# Side-chain swaps in a nanobody designed against a Planctomycetia lipoprotein

The target was a lipoprotein from Planctomycetia, or possibly one domain of it: MKVRRIVRSSWAVALVAAAWGAAGCGDAAPSPTDPAASRVHLAAALDAWKAGGAQADLSAKSPPVQVLDRDWQKGTKVTDYRIEGEGQPLGAGVQWPVELTLVNEKGKSAKKRVVYVVNDGDVVSIARQDVDF

The starting binder was a 116-residue nanobody: QVQLVESGGGLVRTGGSLRLSCAASGSTEFILGVKWYRQAPGLQREWIATIKFSGETEYASSVEGRFTGSRENEETVYLYLNNLEPEDTAVYYCEVLLLAGFRRYWGQGTQVTVSS

Here is the predicted structure of the unmutated complex.
Amino acid sequence: MKVRRIVRSSWAVALVAAAWGAAGCGDAAPSPTDPAASRVHLAAALDAWKAGGAQADLSAKSPPVQVLDRDWQKGTKVTDYRIEGEGQPLGAGVQWPVELTLVNEKGKSAKKRVVYVVNDGDVVSIARQDVDF
Amino acid sequence: QVQLVESGGGLVRTGGSLRLSCAASGSTEFILGVKWYRQAPGLQREWIATIKFSGETEYASSVEGRFTGSRENEETVYLYLNNLEPEDTAVYYCEVLLLAGFRRYWGQGTQVTVSS
Repeated sequence: MKVRRIVRSSWAVALVAAAWGAAGCGDAAPSPTDPAASRVHLAAALDAWKAGGAQADLSAKSPPVQVLDRDWQKGTKVTDYRIEGEGQPLGAGVQWPVELTLVNEKGKSAKKRVVYVVNDGDVVSIARQDVDF
Repeated sequence: QVQLVESGGGLVRTGGSLRLSCAASGSTEFILGVKWYRQAPGLQREWIATIKFSGETEYASSVEGRFTGSRENEETVYLYLNNLEPEDTAVYYCEVLLLAGFRRYWGQGTQVTVSS
């Protein structure tokens, strides 16, 4: 039997300038996400969670939205949220600090600071930085 | 097209160290997390480490305390292999989860050989 131990490590990640697609014509990797659009997508997803929706319901939107959030996936309820700052572009995504107000299974409310990363492509992808996969 | 490249494998003596890297090609990619696996000759592929975008890490008991994962940036993750033993001889693979579309990819593998 293998024993798993979660070790949180500190890492300092210097800002990496977002790269853009190669010059010229043709197929390129996904373009950097616009911060304003990413905020709208993130807010809409969090509103759906606050309204009691399931993550799976978002795949029916146009464009489809996928979310990875372990609290939402486990059925934790969010009663409020605050998206902070201007959004930080990083690679193909935009980082958004968010303060969530969560209600645990015992009915106790707690605030939790998390970071979401959003990519606005053919499918909108929203992940928490601590995603399980 | 995403291409994953593991590198840093090689031949080392018992007690030696190596640094493996897992990198996504294309500067617009974003790695949400990496899982490292290894497969020794005649054995099944074994999970050994997980490195998340958050910086959170998790290790199999067989490598805990000797192997350390770290995220270099949104496109590159390292696995440091220290105090290597002959039993660590294997092909090491990374599996990545990318942000865009939540796509998953495997690398081709890098050979680590630890001599006595």

The site combined strands around target L68, L90, V117 and S125 with the acidic tail from Q129 to F133. The nanobody's first binding loop, CDR1, touched both strands and tail, CDR2 lay mainly along the tail, and CDR3 covered the strands and reached target F133. Residues are numbered sequentially along each chain, without an antibody numbering scheme.

All structures and binding effects described here were computed, not measured. A script chose the swaps, and each candidate was built on and compared with the working design, the best obtained up to that point.

## 1. S27N/L99R

Binder S27, in CDR1, had no stable contact, whereas L99, in CDR3, lay against target V117, N119 and S125 and hydrogen-bonded to S125 through its backbone. When binding was examined for S27N/L99R, the prediction was a large loss. The variant could not be placed reliably on the target. Putting a charge against a partly nonpolar strand surface was a plausible cause, although neither swap was tested alone.

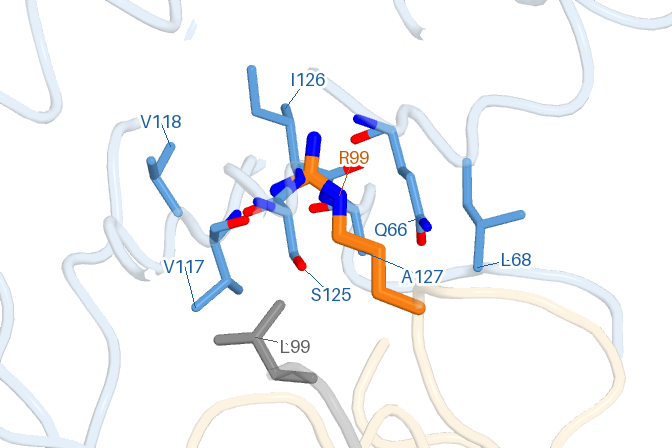
L99R is shown near target V117, V118 and S125, with the old side chain gray, the new one orange and target residues blue. The close-ups each come from a single predicted structure, whose polar contacts are dashed; the discussion ignores those that don't recur across predictions.

## 2. T50Q/L97R

Binder T50 in CDR2 and L97 in CDR3 both rested against target F133. The computed consequence of T50Q/L97R for complex formation was a loss. R97 reached target L68 as well as F133, but Q50 only grazed F133, and in the shifted complex binder K35 lost its hydrogen bond to that residue's backbone. Longer, more polar neighbours may have suited the terminal phenyl ring poorly.

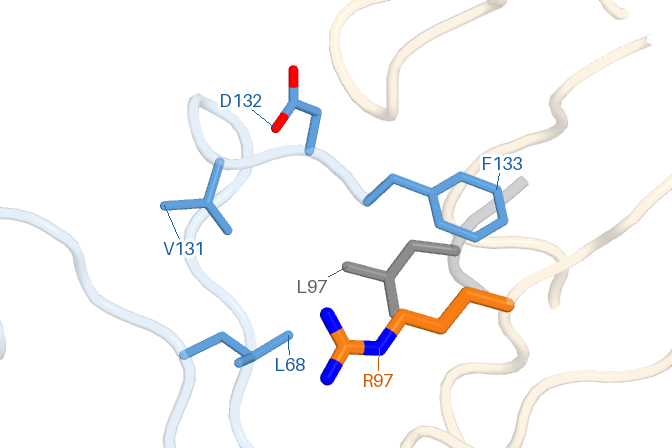
L97R is shown with target L68, V131, D132 and F133.

## 3. S54L/Y59M

In CDR2, S54 touched target Q129 and D130 and shared a backbone hydrogen bond with Q129, while Y59 brushed target V3. S54L/Y59M was predicted to disfavor complex formation. The binder moved, L54 kept only its packing against Q129, and M59 had no lasting partner. Leucine was probably a poor match for this polar stretch of the tail.

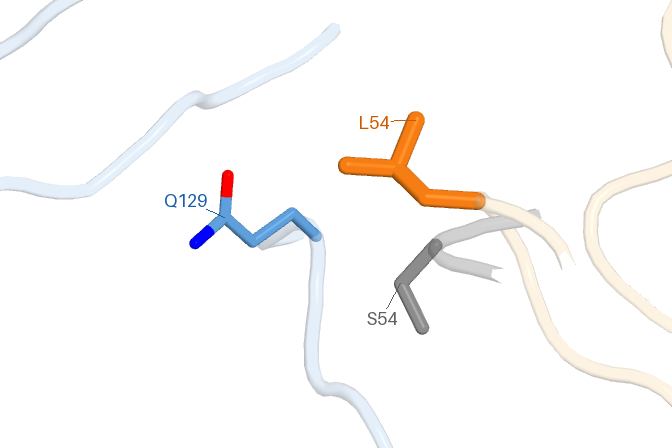
S54L is shown beside target Q129.

## 4. Y59W

This swap enlarged the ring of binder Y59, which had only skimmed target V3. With Y59W, predicted binding was about level with the working design, and the swap was not kept. W59 made no stable contact, suggesting a peripheral position. Elsewhere, binder T28 gained target A92 and binder S54 lost target D130.

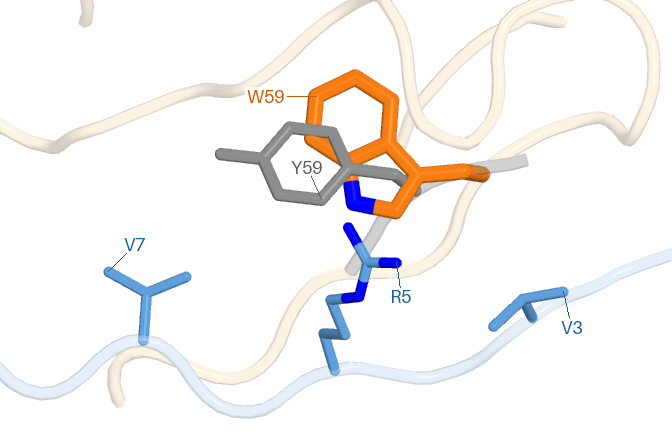
Y59W is shown with target V3, R5 and V7.

## 5. S54D/Y59F

Binder S54, next to target Q129 and D130, became acidic, and the peripheral Y59 lost its hydroxyl. The pair tended to leave modelled binding alone and was not carried forward. D54 still touched both tail residues but lacked the backbone hydrogen bond, while binder E29 gained one with target A92. A small polar side chain at 54 may have mattered more than the original bond.

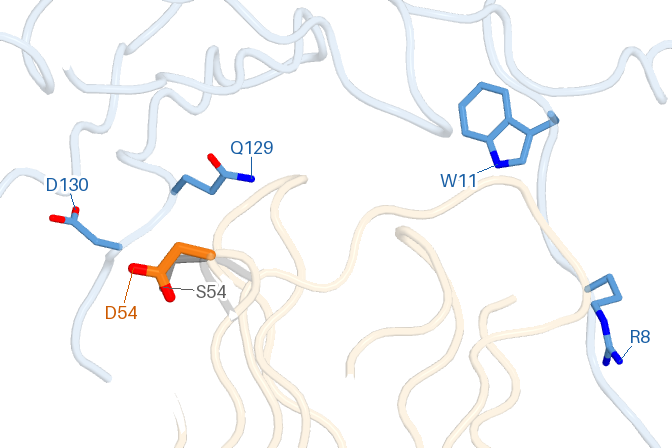
S54D is shown with target Q129 and D130.

## 6. F30M/G101Y

Binder F30, in CDR1, covered target L90 and V117, and the backbone of G101, in CDR3, hydrogen-bonded to target S125. F30M/G101Y was predicted to weaken binding. Those contacts survived a shift in position, and Y101 added target V123, so the contacts did not explain the loss. The rigid ring or glycine's backbone freedom may have been missed.

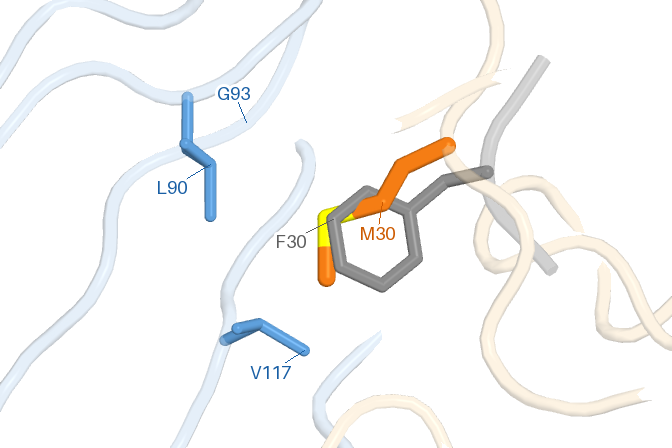
F30M is shown with target L90, G93 and V117.

## 7. A100L

Binder A100, in CDR3, made glancing contact with target P30, N119 and S125. For A100L alone, the computed result was a large loss relative to the working design. L100 still only grazed N119 and S125, and the binder was displaced. The loop probably could not accommodate extra bulk here without moving.

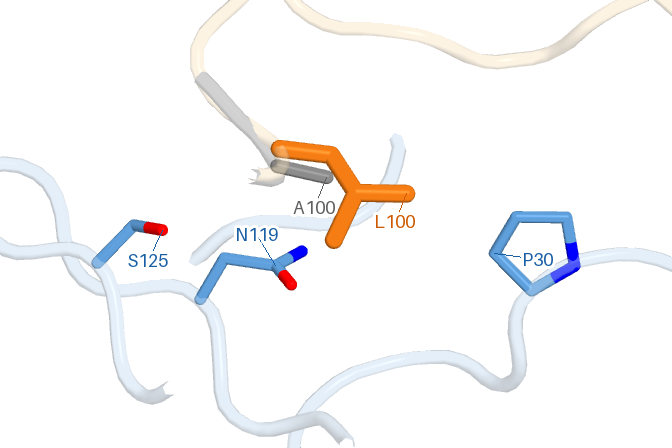
A100L is shown with target P30, N119 and S125.

## 8. E29S/F53N

Binder E29, in CDR1, lightly touched target P30, G91 and A92, and F53, in CDR2, leaned on target L90, Q95 and Q129. The predicted effect of E29S/F53N on complex formation was a gain, and it became the working design. N53 hydrogen-bonded to Q129, S29 had no regular partner, and a shift brought binder F30 onto target G93. Pairing two amides may have helped, as may removing a negative charge near an acidic target.

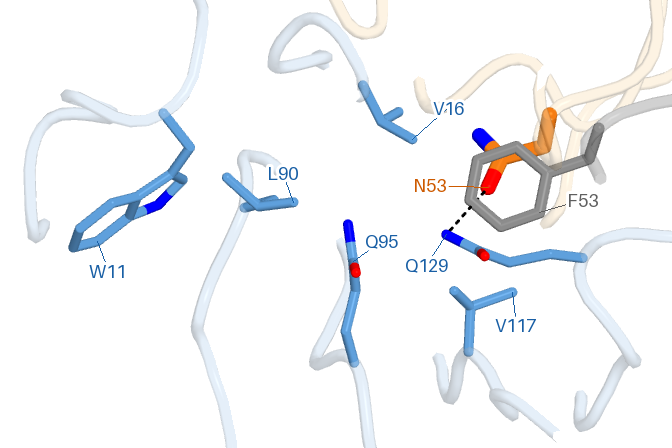
F53N is shown with target L90, Q95 and Q129.

## 9. T28N/S54L

Binder T28, in CDR1, brushed target P30 and A92, while S54 held target Q129 and D130. T28N/S54L was expected to disfavor complex formation. N28 gained a hydrogen bond to target N119, but L54 lost D130 and the backbone bond to Q129, and binder N53 lost its own bond to Q129. Leucine again seemed to unsettle CDR2, though it was never tested alone.

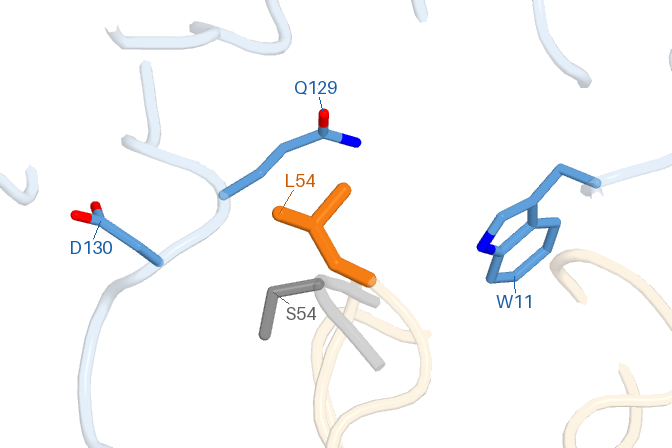
S54L is shown with target W11, Q129 and D130.

## 10. L32V/L98F

Binder L32, in CDR1, sat against target A127 and V131, whereas L98, in CDR3, had no persistent contact. With L32V/L98F, predicted binding fell far below the working design. V32 reached only A127, F98 gained no partner, and binder T50 came away from target F133. Valine may have been too short, or the new ring may have distorted CDR3.

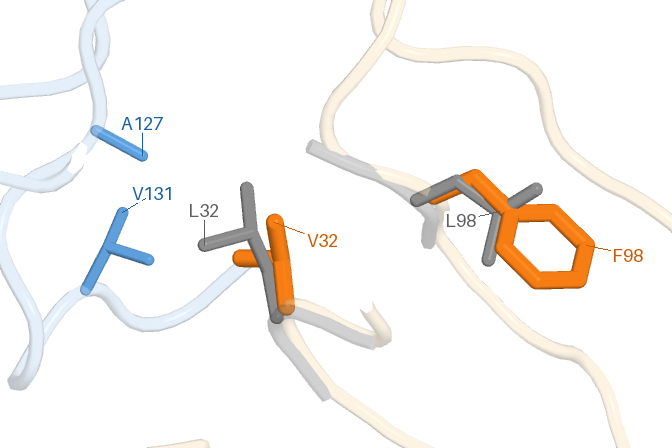
L32V/L98F is shown with target A127 and V131.

## 11. S29M/E56R

Binder S29 had no stable partner, and E56, in CDR2, only skimmed target D130. S29M/E56R tended to worsen modelled binding. M29 met target A29 and P30 and formed a backbone hydrogen bond with target A92, but R56 made no salt bridge, and binder S54 lost D130 and its bond to target Q129. The new CDR1 contacts may have come at the expense of the hold on the tail.

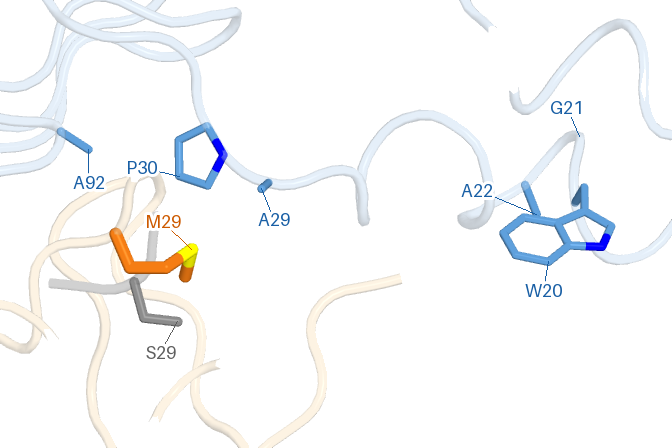
S29M is shown with target A29, P30 and A92.

## 12. L98I

Binder L98, which did not consistently touch the target, was exchanged for its isomer. L98I was predicted to strengthen binding and joined the working design. I98 likewise made no stable contact, but binder L99 now reached target V118, and A100 settled against target N119. Branching close to the backbone favors extended conformations, so isoleucine may have positioned its neighbours better than leucine or phenylalanine did.

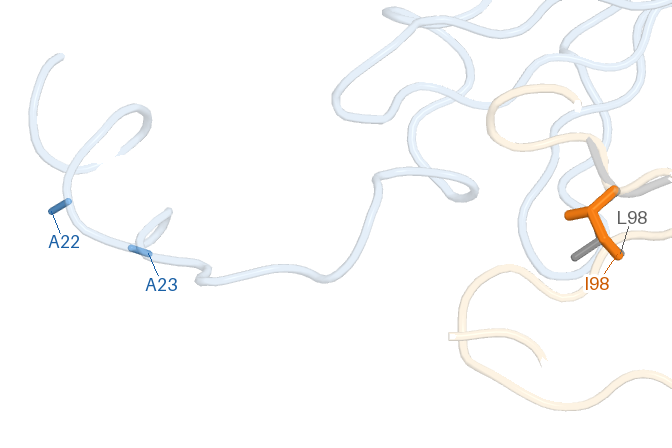
L98I is shown with target A22 and A23.

## 13. N53Y/S54G

Binder N53 and S54 both touched and hydrogen-bonded to target Q129, and S54 also met target D130. Binding computed for N53Y/S54G showed a loss. Y53 spread across target Q95, V117 and Q129, bonding to Q95 instead, while G54 kept only the backbone bond. Binder K52 also lost its bond to the D130 backbone, suggesting a looser fit along the tail.

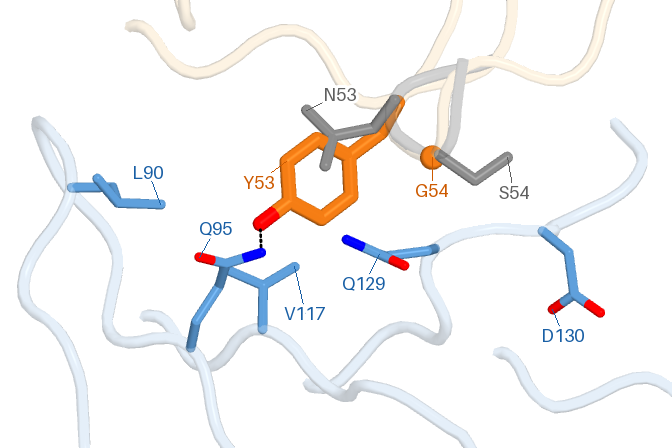
N53Y/S54G is shown with target Q95, V117, Q129 and D130.

## 14. K35D/G101M

Binder K35, in CDR1, lay against target F133 and hydrogen-bonded to its backbone, while G101 bonded to target S125. The predicted consequence of K35D/G101M was a large loss. No dependable model of the complex emerged. Aspartate could not donate lysine's hydrogen bond and might have been repelled by the acidic tail, although replacing the glycine could also have contributed.

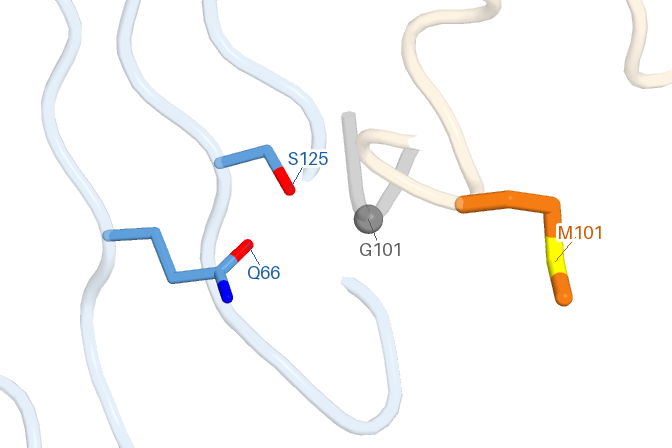
G101M is shown with target Q66 and S125.

## 15. F30V/K52Y

Binder F30 now covered target L90, A92, G93 and V117. K52, in CDR2, touched target D130 and V131, bonded to the D130 backbone and formed a salt bridge with target D132. F30V/K52Y was computed to disfavor complex formation strongly. V30 retained only L90 and V117, and Y52 merely grazed the tail. Both the smaller nonpolar footprint and the missing charge pair were plausible causes.

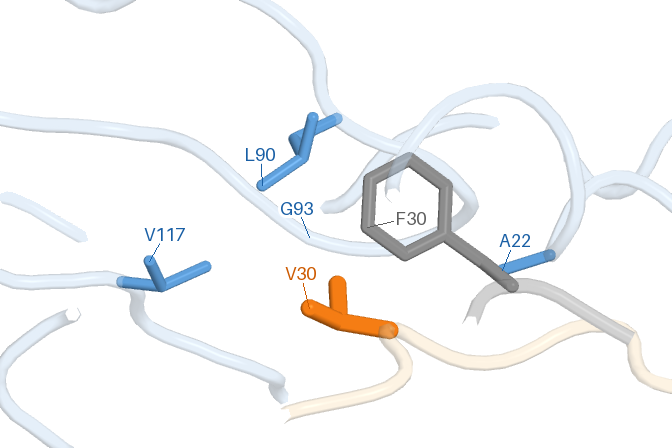
F30V is shown with target L90, G93 and V117.

## 16. F30L/R104S

Binder F30 occupied the same patch, and R104, in CDR3, rested on target F133. With F30L/R104S, the binder was predicted to rank far below the working design. L30 lost target A92 and G93, and S104 had no lasting contact. Both replacements were probably too small for the surfaces previously covered, though their effects could not be separated.

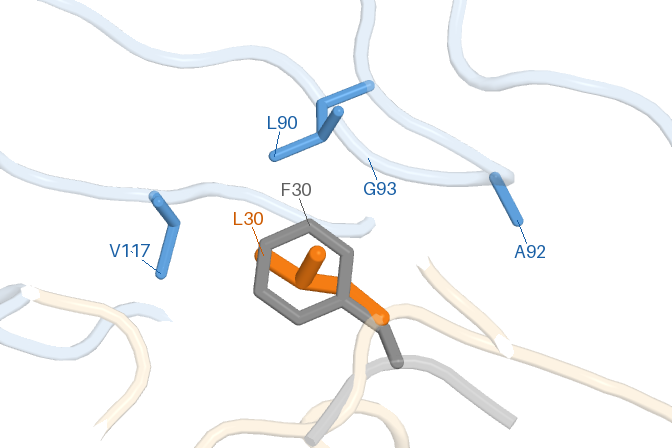
F30L is shown with target L90, A92, G93 and V117.

## 17. L97F/R104F

Binder L97 and R104 both contacted target F133 from CDR3. L97F/R104F tended to improve modelled binding and was carried forward. F97 spanned target L68, V131 and F133, F104 kept F133, and binder S27 gained a backbone hydrogen bond with target S31. The rings probably enclosed the terminal phenylalanine better than the other side chains tried there, but neither could be credited alone.

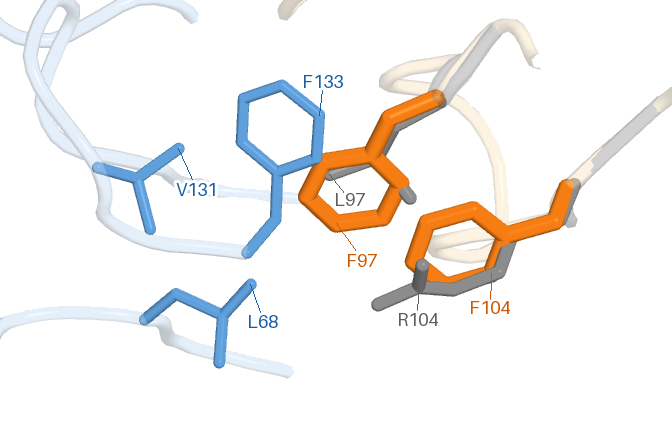
L97F/R104F is shown with target L68, V131 and F133.

## What the predictions favored

The best design carried E29S/F53N/L97F/L98I/R104F, had a confidently modelled interface, and was predicted to bind far better than the start: QVQLVESGGGLVRTGGSLRLSCAASGSTSFILGVKWYRQAPGLQREWIATIKNSGETEYASSVEGRFTGSRENEETVYLYLNNLEPEDTAVYYCEVFILAGFRFYWGQGTQVTVSS

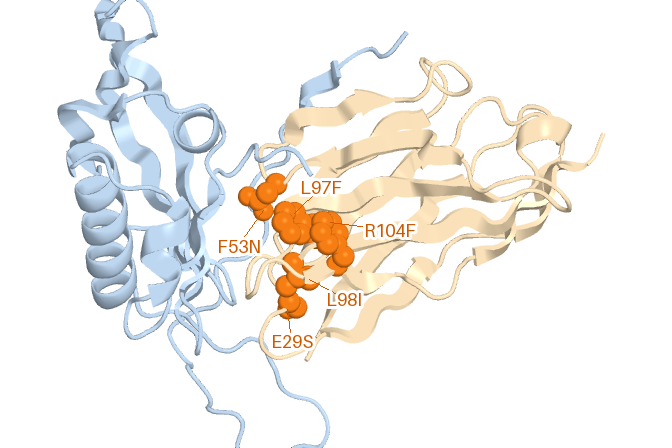
The final complex is shown with the target pale blue, the binder pale orange and the side chains that differ from the start as orange spheres.

The predictions favored a binder that held the target's tail and neighbouring strands together. Around target F133, this meant aromatic rings at binder 97 and 104, a compact T50 and the hydrogen-bond donor K35. Along target Q129 to D132, it meant a positive K52 and small polar residues at 53 and 54. On the strands, binder F30, L32, L99 and the unvaried F102 supplied nonpolar packing, apparently supported by a branched I98 and the small A100 and G101.

The predictions argued against arginine at binder 97 or 99, an acid at 35, tyrosine at 52, leucine at 54, bulk at 100 or 101, and smaller side chains at 30, 32 or 104. Most of these preferences were inferred from paired swaps, with only isoleucine at 98 and the penalty for leucine at 100 isolated. Added contacts did not by themselves improve predicted binding, particularly when CDR2 lost part of its hold on the tail.